The target was small ribosomal subunit protein uS8 from Bdellovibrio bacteriovorus. Its binding site comprised one face of a helix, the neighbouring strand and the adjoining loops.

Target sequence: MDTISQFLTMIRNAGAAKHEKVDMPASKVRAGIAQILVNEGFIRSFKVAKDSKQGIMRVYLKYDEAGGHAINNIDRVSRPGRRVYVKSDKIPTVRSGMGMSIISTSKGIMSGKQATEQKLGGELLATLW

The binder was an antibody Fv with heavy (HC) and light (LC) chains: VH: EVQLVESGAEVKKPGSSVKVSCKASGYTFDDYAMHWVRQAPGQGLEWMGGILPFIDYTYYAQKFQGRVTITADESTSTAYMELSSLRSEDTAVYYCARSLDFGEAELDVWGQGTTVTVSS VL: QSALTQPASVSGSLGQSVTISCTGTSSDVERLYYVSWYQQHPGKAPNLMIYEKKRSSGVSNRFSGSKSGNTASLTISGLQAEDEADYYCSSLTNKNEAVFGGGTKLTVL

Here is the predicted structure of the unmutated complex.
């Protein structure tokens, strides 16, 4: 199971269970994605600390005033065995702009909006709304 | 004793780059985050960004995105901060400082500071 | 300028108490997260005094931190001459960026 799919599933399941936070093994990719989620307002925050292994990451989930999870849907797009690449002008708009996409570019993992602004294409990892 | 020792003072011309080093000792380098904070003459403290060496994760303050590069060499327990396209406003003392994790900025040990002067 | 506002200066007499405030002034710091306080003597690096409400190792119990709403406070009791320094608060923004207040110069009379 790939680390991106695991990460997104843990967040979705924790949100469905209405948890305040979820702990998981840390990685560069997960930290990068988590920071994008913070910047776009889909999670409240995260922190990373070293433990005796690869480190631990805690994600603090975000809910609206009515208690609904800030993330309604997450789809993995590019997968091992079927990679999906997009040019900067072909980066999809998610839910008419109410969602976002996550792109792996030559300058790192960023949101589709950031990639479009920088005119960078790359691997379309996931979409969420 | 935990120590952070920074490289020596630098005088730079506008448009050039500077790379400051920060050598850590007295603790396991890989267990802590390293941050960079600068202070212009007579001014306050300004966070520039940080790195988690154990997962090679970096995050930069939005103000410095595109001009700053933070790296670490675990084999020498040394962090580096490179600031490019220097301007006179970049004249400051540059500090490295460590914390237990990235999501909290408890900067418990500081380097002595590196003075960078950008003269036009 | 700064997302955290501190008074430019405060003063107190030997043996008295002073309080330095730190207030979030932008939507990015509406809720103060992980507040810390630093002391800086002239020509020296900052020194961590308080993280949240906990004193850093070796810091006198004359220093204490508190938080109420969008304002954090550093209280120094029993003022001594060596407390004369600049004091900075810091917090995390809602984008995980550390920000510092503009600093407060403490003068001991």
């Amino acid at each position: 199971m790939d680390t991106i799919s695991q990460f997104l599933t843990m967040i979705r399941n924790a949100g469905a269970a209405k948890h305040e936070k979820v702990d998981m093994p840390a990685s560069k990719v997960r930290a990068g994605i988590a920071q994008i989620l913070v910047n776009e307002g889909f999670i409240r925050s995260f922190k990373v600390a070293k433990d005796s292994k690869q480190g631990i990451m805690r994600v603090y989930l975000k809910y609206d005033e009515a208690g609904g999870h800030a993330i309604n849907n997450i789809d993995r797009v590019s997968r091992p065995g079927r990679r999906v690449y997009v040019k900067s002008d072909k980066i999809p708009t998610v839910r008419s702009g109410m969602g976002m996409s996550i792109i792996s570019t030559s300058k790192g993992i960023m949101s589709g909006k950031q990639a479009t602004e920088q005119k960078l294409g790359g691997e379309l990892l996931a979409t969420l709304w | 004793e935990v120590q952070l020792v920074e490289s020596g003072a630098e005088v730079k011309k506008p448009g050039s780059s500077v790379k400051v080093s920060c050598k850590a000792s007295g603790y396991t380098f890989d267990d802590y985050a390293m941050h960079w904070v600068r202070q212009a003459p007579g001014q306050g403290l300004e966070w520039m960004g940080g790195i988690l060496p154990f997962i090679d994760y970096t995050y930069y303050a939005q103000k410095f995105q595109g001009r700053v590069t933070i790296t670490a060499d675990e084999s020498t327990s040394t962090a580096y901060m490179e600031l490019s396209s220097l301007r006179s406003e970049d004249t400051a003392v540059y500090y490295c400082a460590r914390s237990l994790d990235f999501g909290e900025a408890e900067l418990d040990v500081w380097g002595q500071g590196t003075t960078v002067t950008v003269s036009s | 300028q700064s997302a955290l506002t501190q008074p430019a200066s405060v003063s107190g007499s030997l043996g008295q108490s002073v309080t330095i405030s730190c207030t979030g002034t932008s939507s990015d710091v509406e809720r103060l997260y992980y507040v810390s306080w630093y002391q800086q003597h002239p020509g020296k690096a900052p020194n961590l005094m308080i993280y949240e409400k906990k004193r850093s190792s070796g810091v006198s119990n004359r220093f204490s931190g508190s938080k109420s709403g969008n304002t954090a406070s550093l209280t120094i009791s029993g003022l001594q001459a060596e407390d004369e320094a600049d004091y900075y608060c810091s917090s995390l923004t809602n984008k995980n960026e550390a920000v510092f207040g503009g600093g407060t110069k403490l003068t001991v009379l």

Numbering is sequential along each chain, not an antibody scheme, and residues without an HC or LC label belong to the target. All structures and binding effects here were computed and would need confirming by experiment.

In the starting model, CDR-H2 reached from the helix to the strand, CDR-H3 lay along the strand, and CDR-L3 hydrogen-bonded to both. Each candidate was made from the incumbent, the best design so far, and compared with it.

## Candidate 1

Benchmarked against the starting design, the variant with LC Tyr33Arg and LC Asn96Gln ranked far lower for predicted binding. LC Tyr33 had grazed Arg44, and LC Asn96 had hydrogen-bonded to the Phe46 backbone. The variant could not be placed reliably, so neither substitution could be singled out, and the pair was dropped.

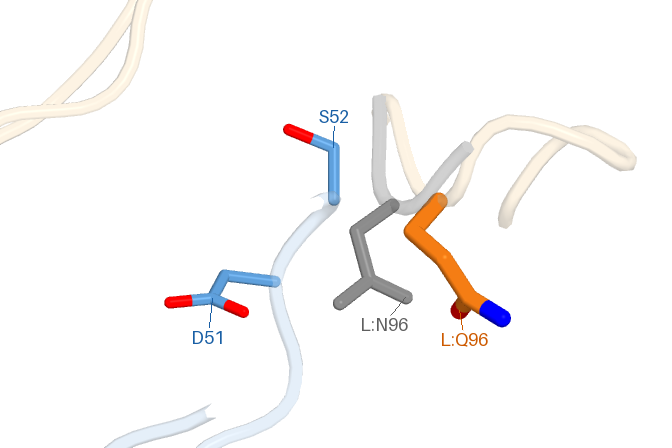
LC Asn96Gln near target Asp51 and Ser52, with the old side chain gray, the new one orange and target residues blue. Here and below, any dashes link polar atoms that lie close in one sampled model; a bond that most other predictions lack is treated as absent in the text.

## Candidate 2

Against the incumbent, HC Asp31Glu with LC Tyr34Phe likely tied on predicted binding. The longer HC Glu31 gave up packing and a salt bridge with Lys50, whereas LC Phe34, lacking the hydroxyl, settled against Lys47 and Tyr60. Gains and losses may have cancelled, and the starting design stayed.

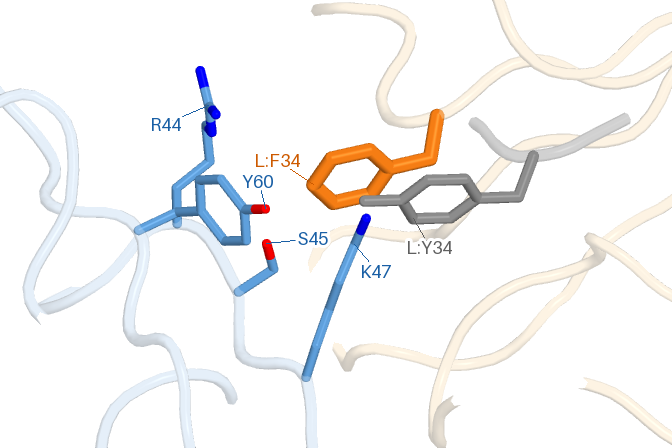
LC Tyr34Phe with target Arg44, Ser45, Lys47 and Tyr60.

## Candidate 3

Should the binder carry HC Ile55Trp and LC Asn96Leu, its affinity was predicted to fall sharply. HC Ile55 had rested on Ser27, and a leucine side chain could not replace the hydrogen bond from LC Asn96 to Phe46. No dependable pose emerged to show what mattered, and neither substitution was kept.

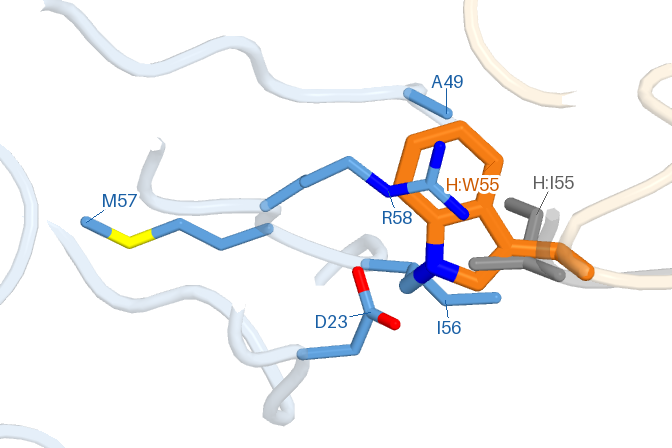
HC Ile55Trp with target Asp23, Ala49, Ile56, Met57 and Arg58.

## Candidate 4

Computed affinity following LC Asn96Gln alone turned out slightly higher. Glutamine, one methylene longer, kept the hydrogen bond to the Phe46 backbone and added packing against Val38, Ser45 and Phe46. HC Phe102 also gained contact with Phe46. Better filling of the space between helix and strand plausibly explained the small gain, and this became the incumbent.

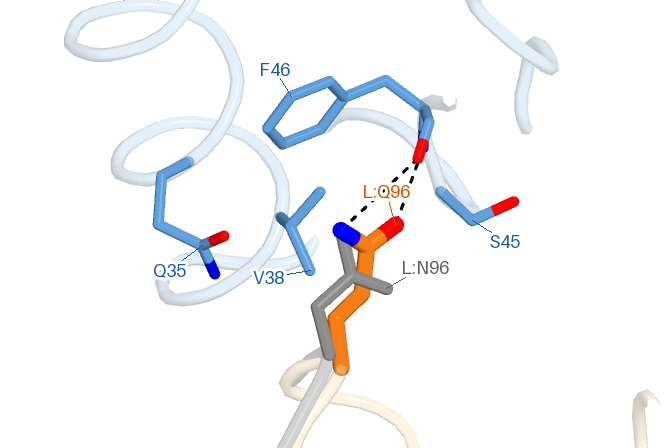
LC Asn96Gln with target Gln35, Val38, Ser45 and Phe46.

## Candidate 5

The HC Asp101Tyr mutant looked like a step backward in predicted binding. The aspartate had lain against Ala49, whereas the tyrosine met Ser45, Lys47 and Tyr60, hydrogen-bonding to the last. These contacts came with a different pose, a reminder that one well-connected residue need not mean a better interface. The incumbent stood.

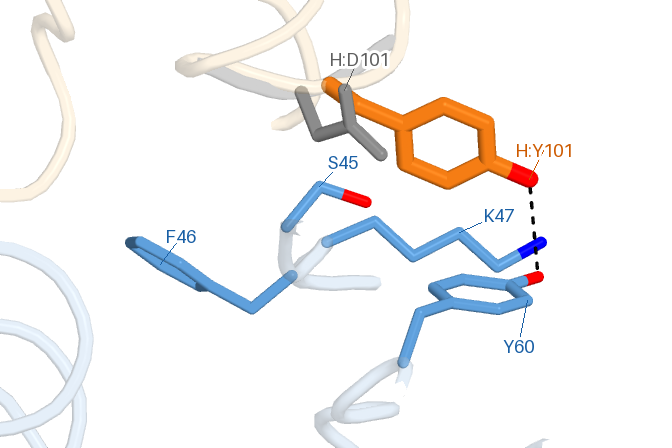
HC Asp101Tyr with target Ser45, Phe46, Lys47 and Tyr60.

## Candidate 6

Together, HC Glu106Lys, LC Arg31Lys and LC Gln96Asn were predicted to leave the binder far less able to bind. The first two positions had made no stable target contact, and the third substitution undid the earlier slight gain. With the new pose uncertain, contacts could not explain so large a fall. All three were discarded.

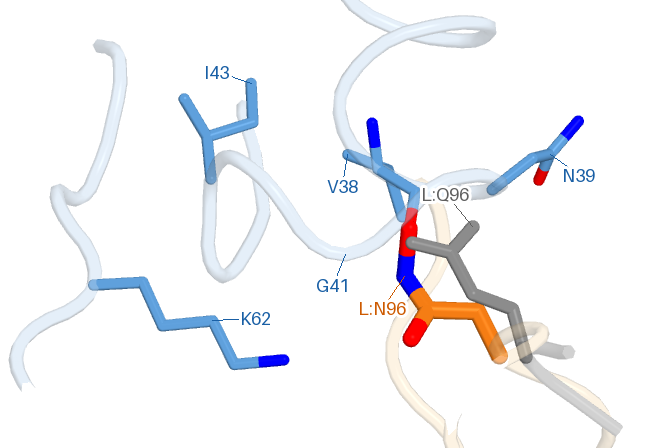
LC Gln96Asn with target Val38, Asn39, Gly41, Ile43 and Lys62.

## Candidate 7

Benchmarked against the incumbent, HC Leu100Ile with HC Gly103Glu ranked far lower for computed binding and was dropped. HC position 100 lacked a lasting contact either way, and HC Glu103 only brushed Lys47, as the glycine had. Elsewhere, HC Tyr59 lost Gln35 and HC Asp31 lost its Lys50 salt bridge. Replacing a flexible glycine or adding a beta-branched residue may have reshaped CDR-H3.

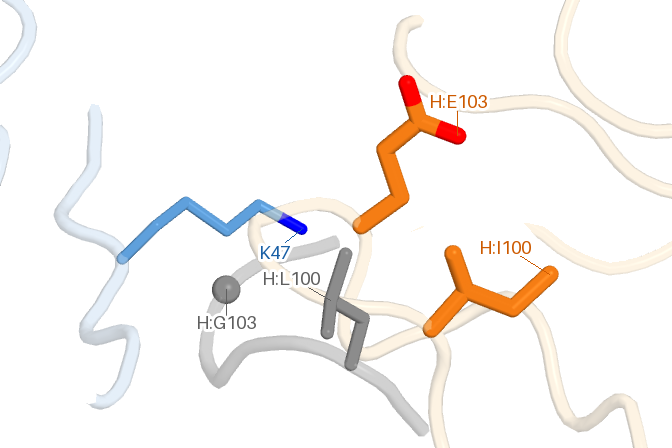
HC Gly103Glu and HC Leu100Ile with target Lys47.

## Candidate 8

Against the incumbent, LC Leu92Ser lost heavily on predicted binding and was set aside. Neither side chain engaged the target consistently, yet the pose shifted: HC Leu52 left Val48, and HC Phe54 moved from Ala49 toward Ser27, Lys28 and Ala31. The leucine may have supported the binding loops from within, a job for which serine is small and polar.

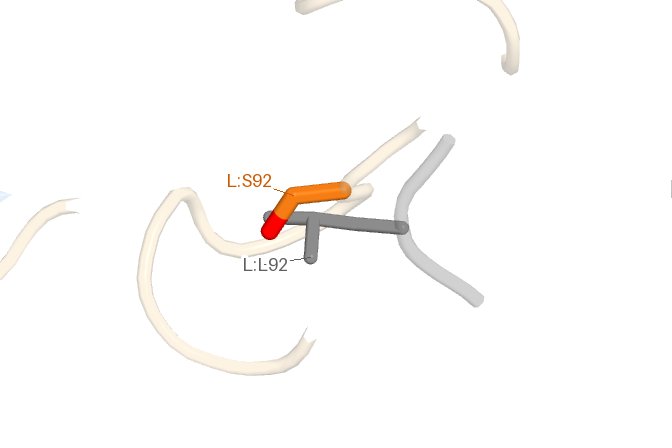
LC Leu92Ser, with no target residue near enough to draw.

## Candidate 9

With HC Leu52Val and LC Lys95Asn, affinity was expected to fall steeply. HC Leu52 had covered Val48, and LC Lys95 had hydrogen-bonded to Gln35 and Asn39. Shorter side chains might have lacked the reach, but there was no trustworthy pose to confirm it. The incumbent remained.

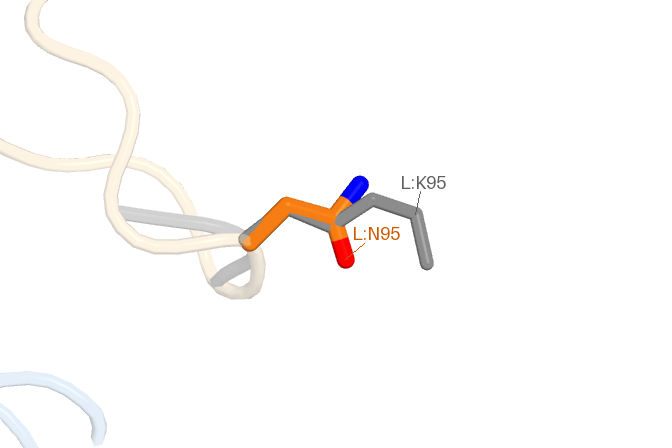
LC Lys95Asn, with no target residue within drawing distance.

## Candidate 10

Modelled affinity following HC Phe54Met and LC Lys95His turned out much lower. The HC Phe54 ring had spanned Val48, Ala49 and Lys50, while LC Lys95 had held the helix. Both regions changed at once and the resulting placement was unreliable, leaving the cause unresolved. Neither substitution was retained.

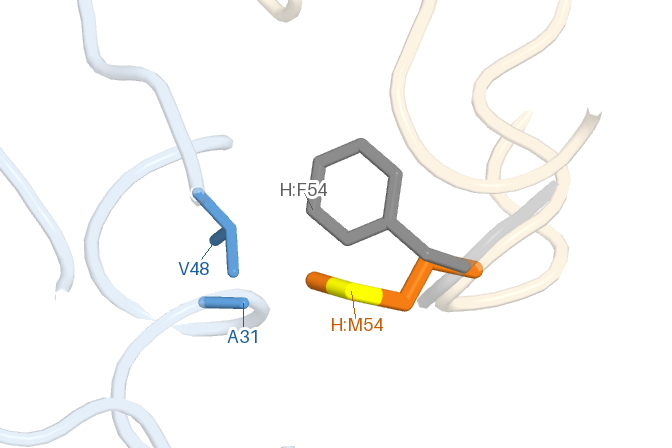
HC Phe54Met with target Ala31 and Val48.

## Candidate 11

The mutant with HC Pro53Ala, HC Tyr57Trp and LC Leu92Ser looked like a long step backward in the predictions and was rejected. Of the original residues, only HC Tyr57 had steadily touched the target, at Ala31. No credible pose emerged. LC Leu92Ser had already been very costly alone, so little could be learned about its companions.

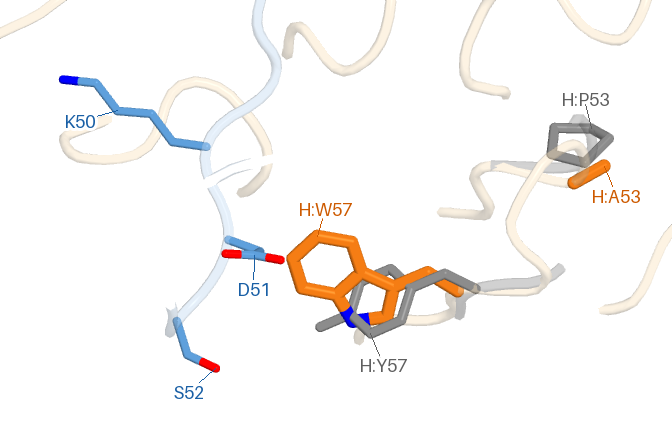
HC Tyr57Trp and HC Pro53Ala with target Lys50, Asp51 and Ser52.

## Candidate 12

The combination of HC Tyr57Phe, HC Asp101Tyr and LC Ser56Ala was predicted to leave the binder better able to bind, and it became the incumbent. HC Phe57 kept Ala31 and added Gly32, small helix residues that offer a nonpolar ring a flat surface. HC Tyr101 stayed on Ala49 this time, and LC position 56 still made no stable contact. HC Phe102 gained packing on Val48, while HC Asp31 lost its salt bridge. No substitution could take sole credit, but since HC Asp101Tyr had lost alone, its effect apparently depended on context.

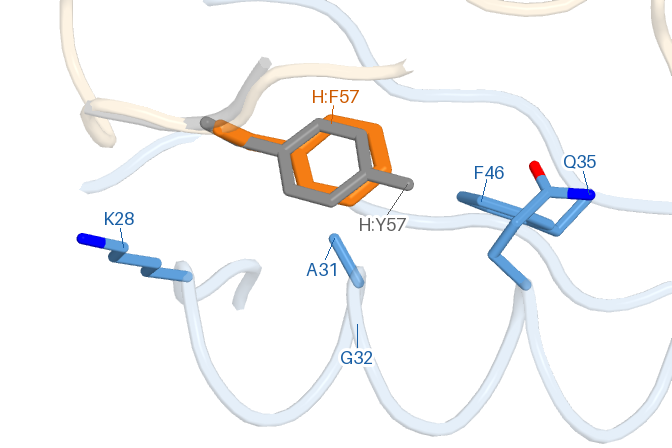
HC Tyr57Phe with target Lys28, Ala31, Gly32, Gln35 and Phe46.

## Candidate 13

Benchmarked against the new incumbent, LC Gln96Leu ranked about equally for predicted binding. Leucine retained packing on Val38 and Phe46 but gave up Ser45 and the hydrogen bond to the Phe46 backbone. HC Tyr59 also lost its bond to Gln35. The tie suggested that nonpolar packing here could make up for polar contacts. Glutamine stayed.

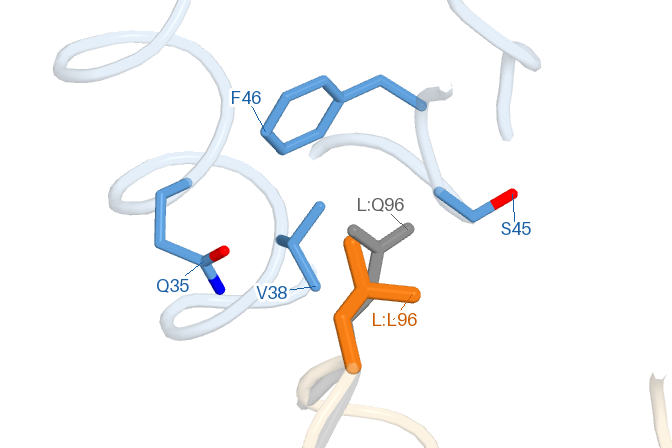
LC Gln96Leu with target Gln35, Val38, Ser45 and Phe46.

## Candidate 14

Against the incumbent, LC Tyr33Arg with LC Tyr34Glu likely won on predicted binding, and both were carried forward. LC position 33 exchanged a glancing contact with Arg44 for one with Ser45. LC Tyr34 had packed against and hydrogen-bonded to Lys47, which the glutamate only skimmed. These contacts did not explain the gain, although longer-range attraction between glutamate and lysine was possible.

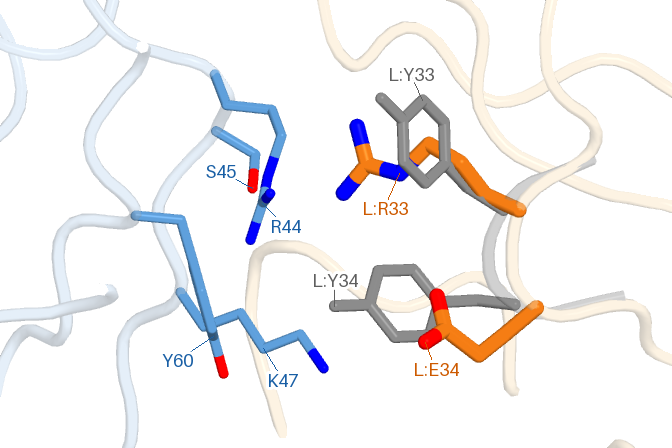
LC Tyr34Glu and LC Tyr33Arg with target Arg44, Ser45, Lys47 and Tyr60.

## Candidate 15

Should the binder carry HC Phe54Gln and HC Tyr101Leu, its affinity was predicted to fall. HC Phe54 had covered target Val48, Ala49, Lys50, Gln54 and Gly55, whereas the glutamine kept only Lys50 and bonded to the Lys53 backbone. HC Leu101 retained Ala49 and added Lys47. Losing the ring's broad packing seemed the likelier cause, though it was not isolated. The pair was dropped.

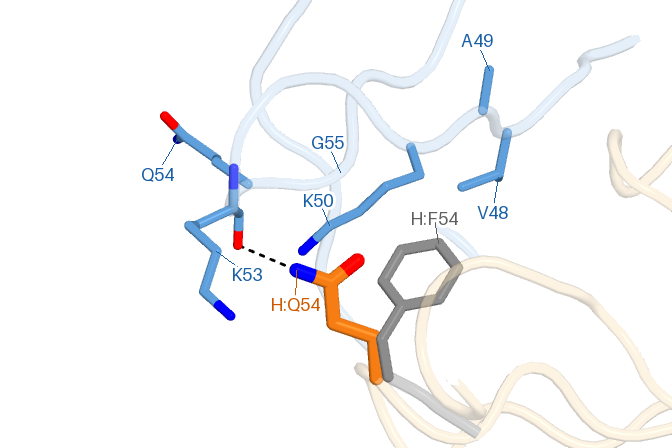
HC Phe54Gln with target Val48, Ala49, Lys50, Lys53, Gln54 and Gly55.

## Candidate 16

Predicted affinity following HC Phe54Trp, HC Ile55Glu and HC Asp56Glu turned out lower. Despite its size, the tryptophan held only Ala49 and Lys50. HC Glu55 preserved contact with Ala26 and Ser27, but HC Glu56 lost the Lys28 salt bridge. Keeping aromatic character or charge was perhaps insufficient without matching shape and length. The incumbent held.

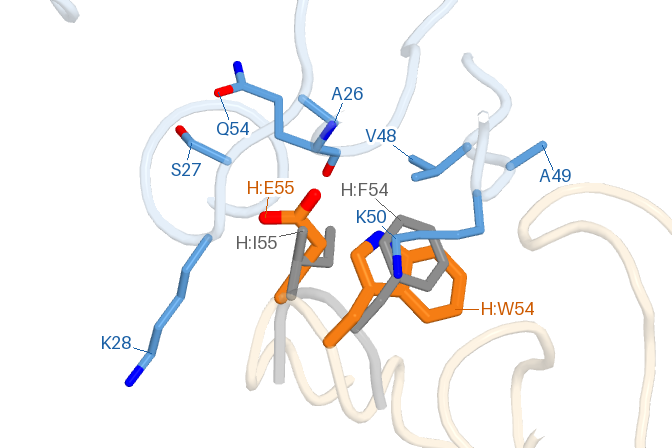
HC Phe54Trp and HC Ile55Glu with target residues including Ala26, Ser27, Ala49 and Lys50.

## Candidate 17

The LC Arg31Lys mutant looked like a wash for predicted binding and was not adopted. Neither side chain had a persistent target contact. Elsewhere, LC Arg33 gained a hydrogen bond to the Arg44 backbone, HC Phe57 traded Gly32 for Phe46, HC Ile55 left Ala26 and HC Tyr59 lost its Gln35 bond. These changes may have balanced out.

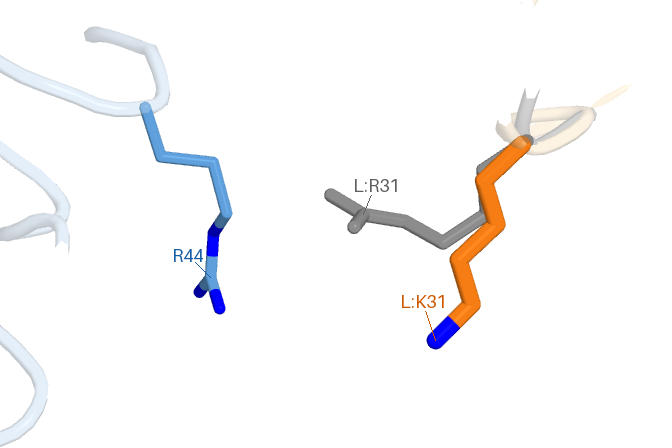
LC Arg31Lys with target Arg44.

## The final design and its lessons

Candidate 14 was the overall best, with predicted binding far better than the start and a confidently modelled interface. It carried HC Tyr57Phe, HC Asp101Tyr, LC Tyr33Arg, LC Tyr34Glu, LC Ser56Ala and LC Asn96Gln.

Final sequence: VH: EVQLVESGAEVKKPGSSVKVSCKASGYTFDDYAMHWVRQAPGQGLEWMGGILPFIDFTYYAQKFQGRVTITADESTSTAYMELSSLRSEDTAVYYCARSLYFGEAELDVWGQGTTVTVSS VL: QSALTQPASVSGSLGQSVTISCTGTSSDVERLREVSWYQQHPGKAPNLMIYEKKRASGVSNRFSGSKSGNTASLTISGLQAEDEADYYCSSLTNKQEAVFGGGTKLTVL

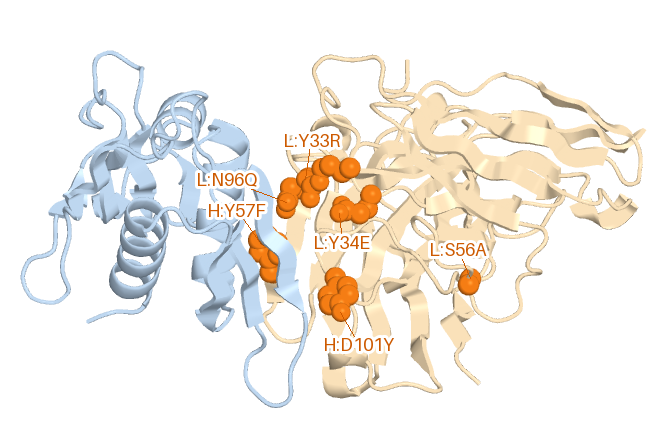
The final complex, with the target pale blue, the binder pale orange and side chains that differ from the start as orange spheres.

Along the strand, the predictions favored nonpolar coverage: HC Leu52 on Val48, HC Phe54 across Val48 to Lys50 and the adjoining loop, and HC Phe102 on Phe46 and Val48, with a backbone hydrogen bond to the latter. LC position 96 suited a side chain able to pack against Val38 and Phe46, whether glutamine or leucine. On the helix, the favored design laid HC Phe57 over Ala31 and Gly32, with HC Tyr59 and the LC Lys95 backbone bonding to Gln35. Acidic HC Asp56 and HC Glu104 paired with Lys28 and Lys47, respectively.

The predictions disfavored serine at LC position 92, despite its lack of target contact, and HC Asp101Tyr on its own. Every candidate replacing HC Phe54, HC Ile55 or LC Lys95 also lost, although always alongside other substitutions. Overall, they favored adding close packing while preserving the pose and the residues that appeared to support the loops.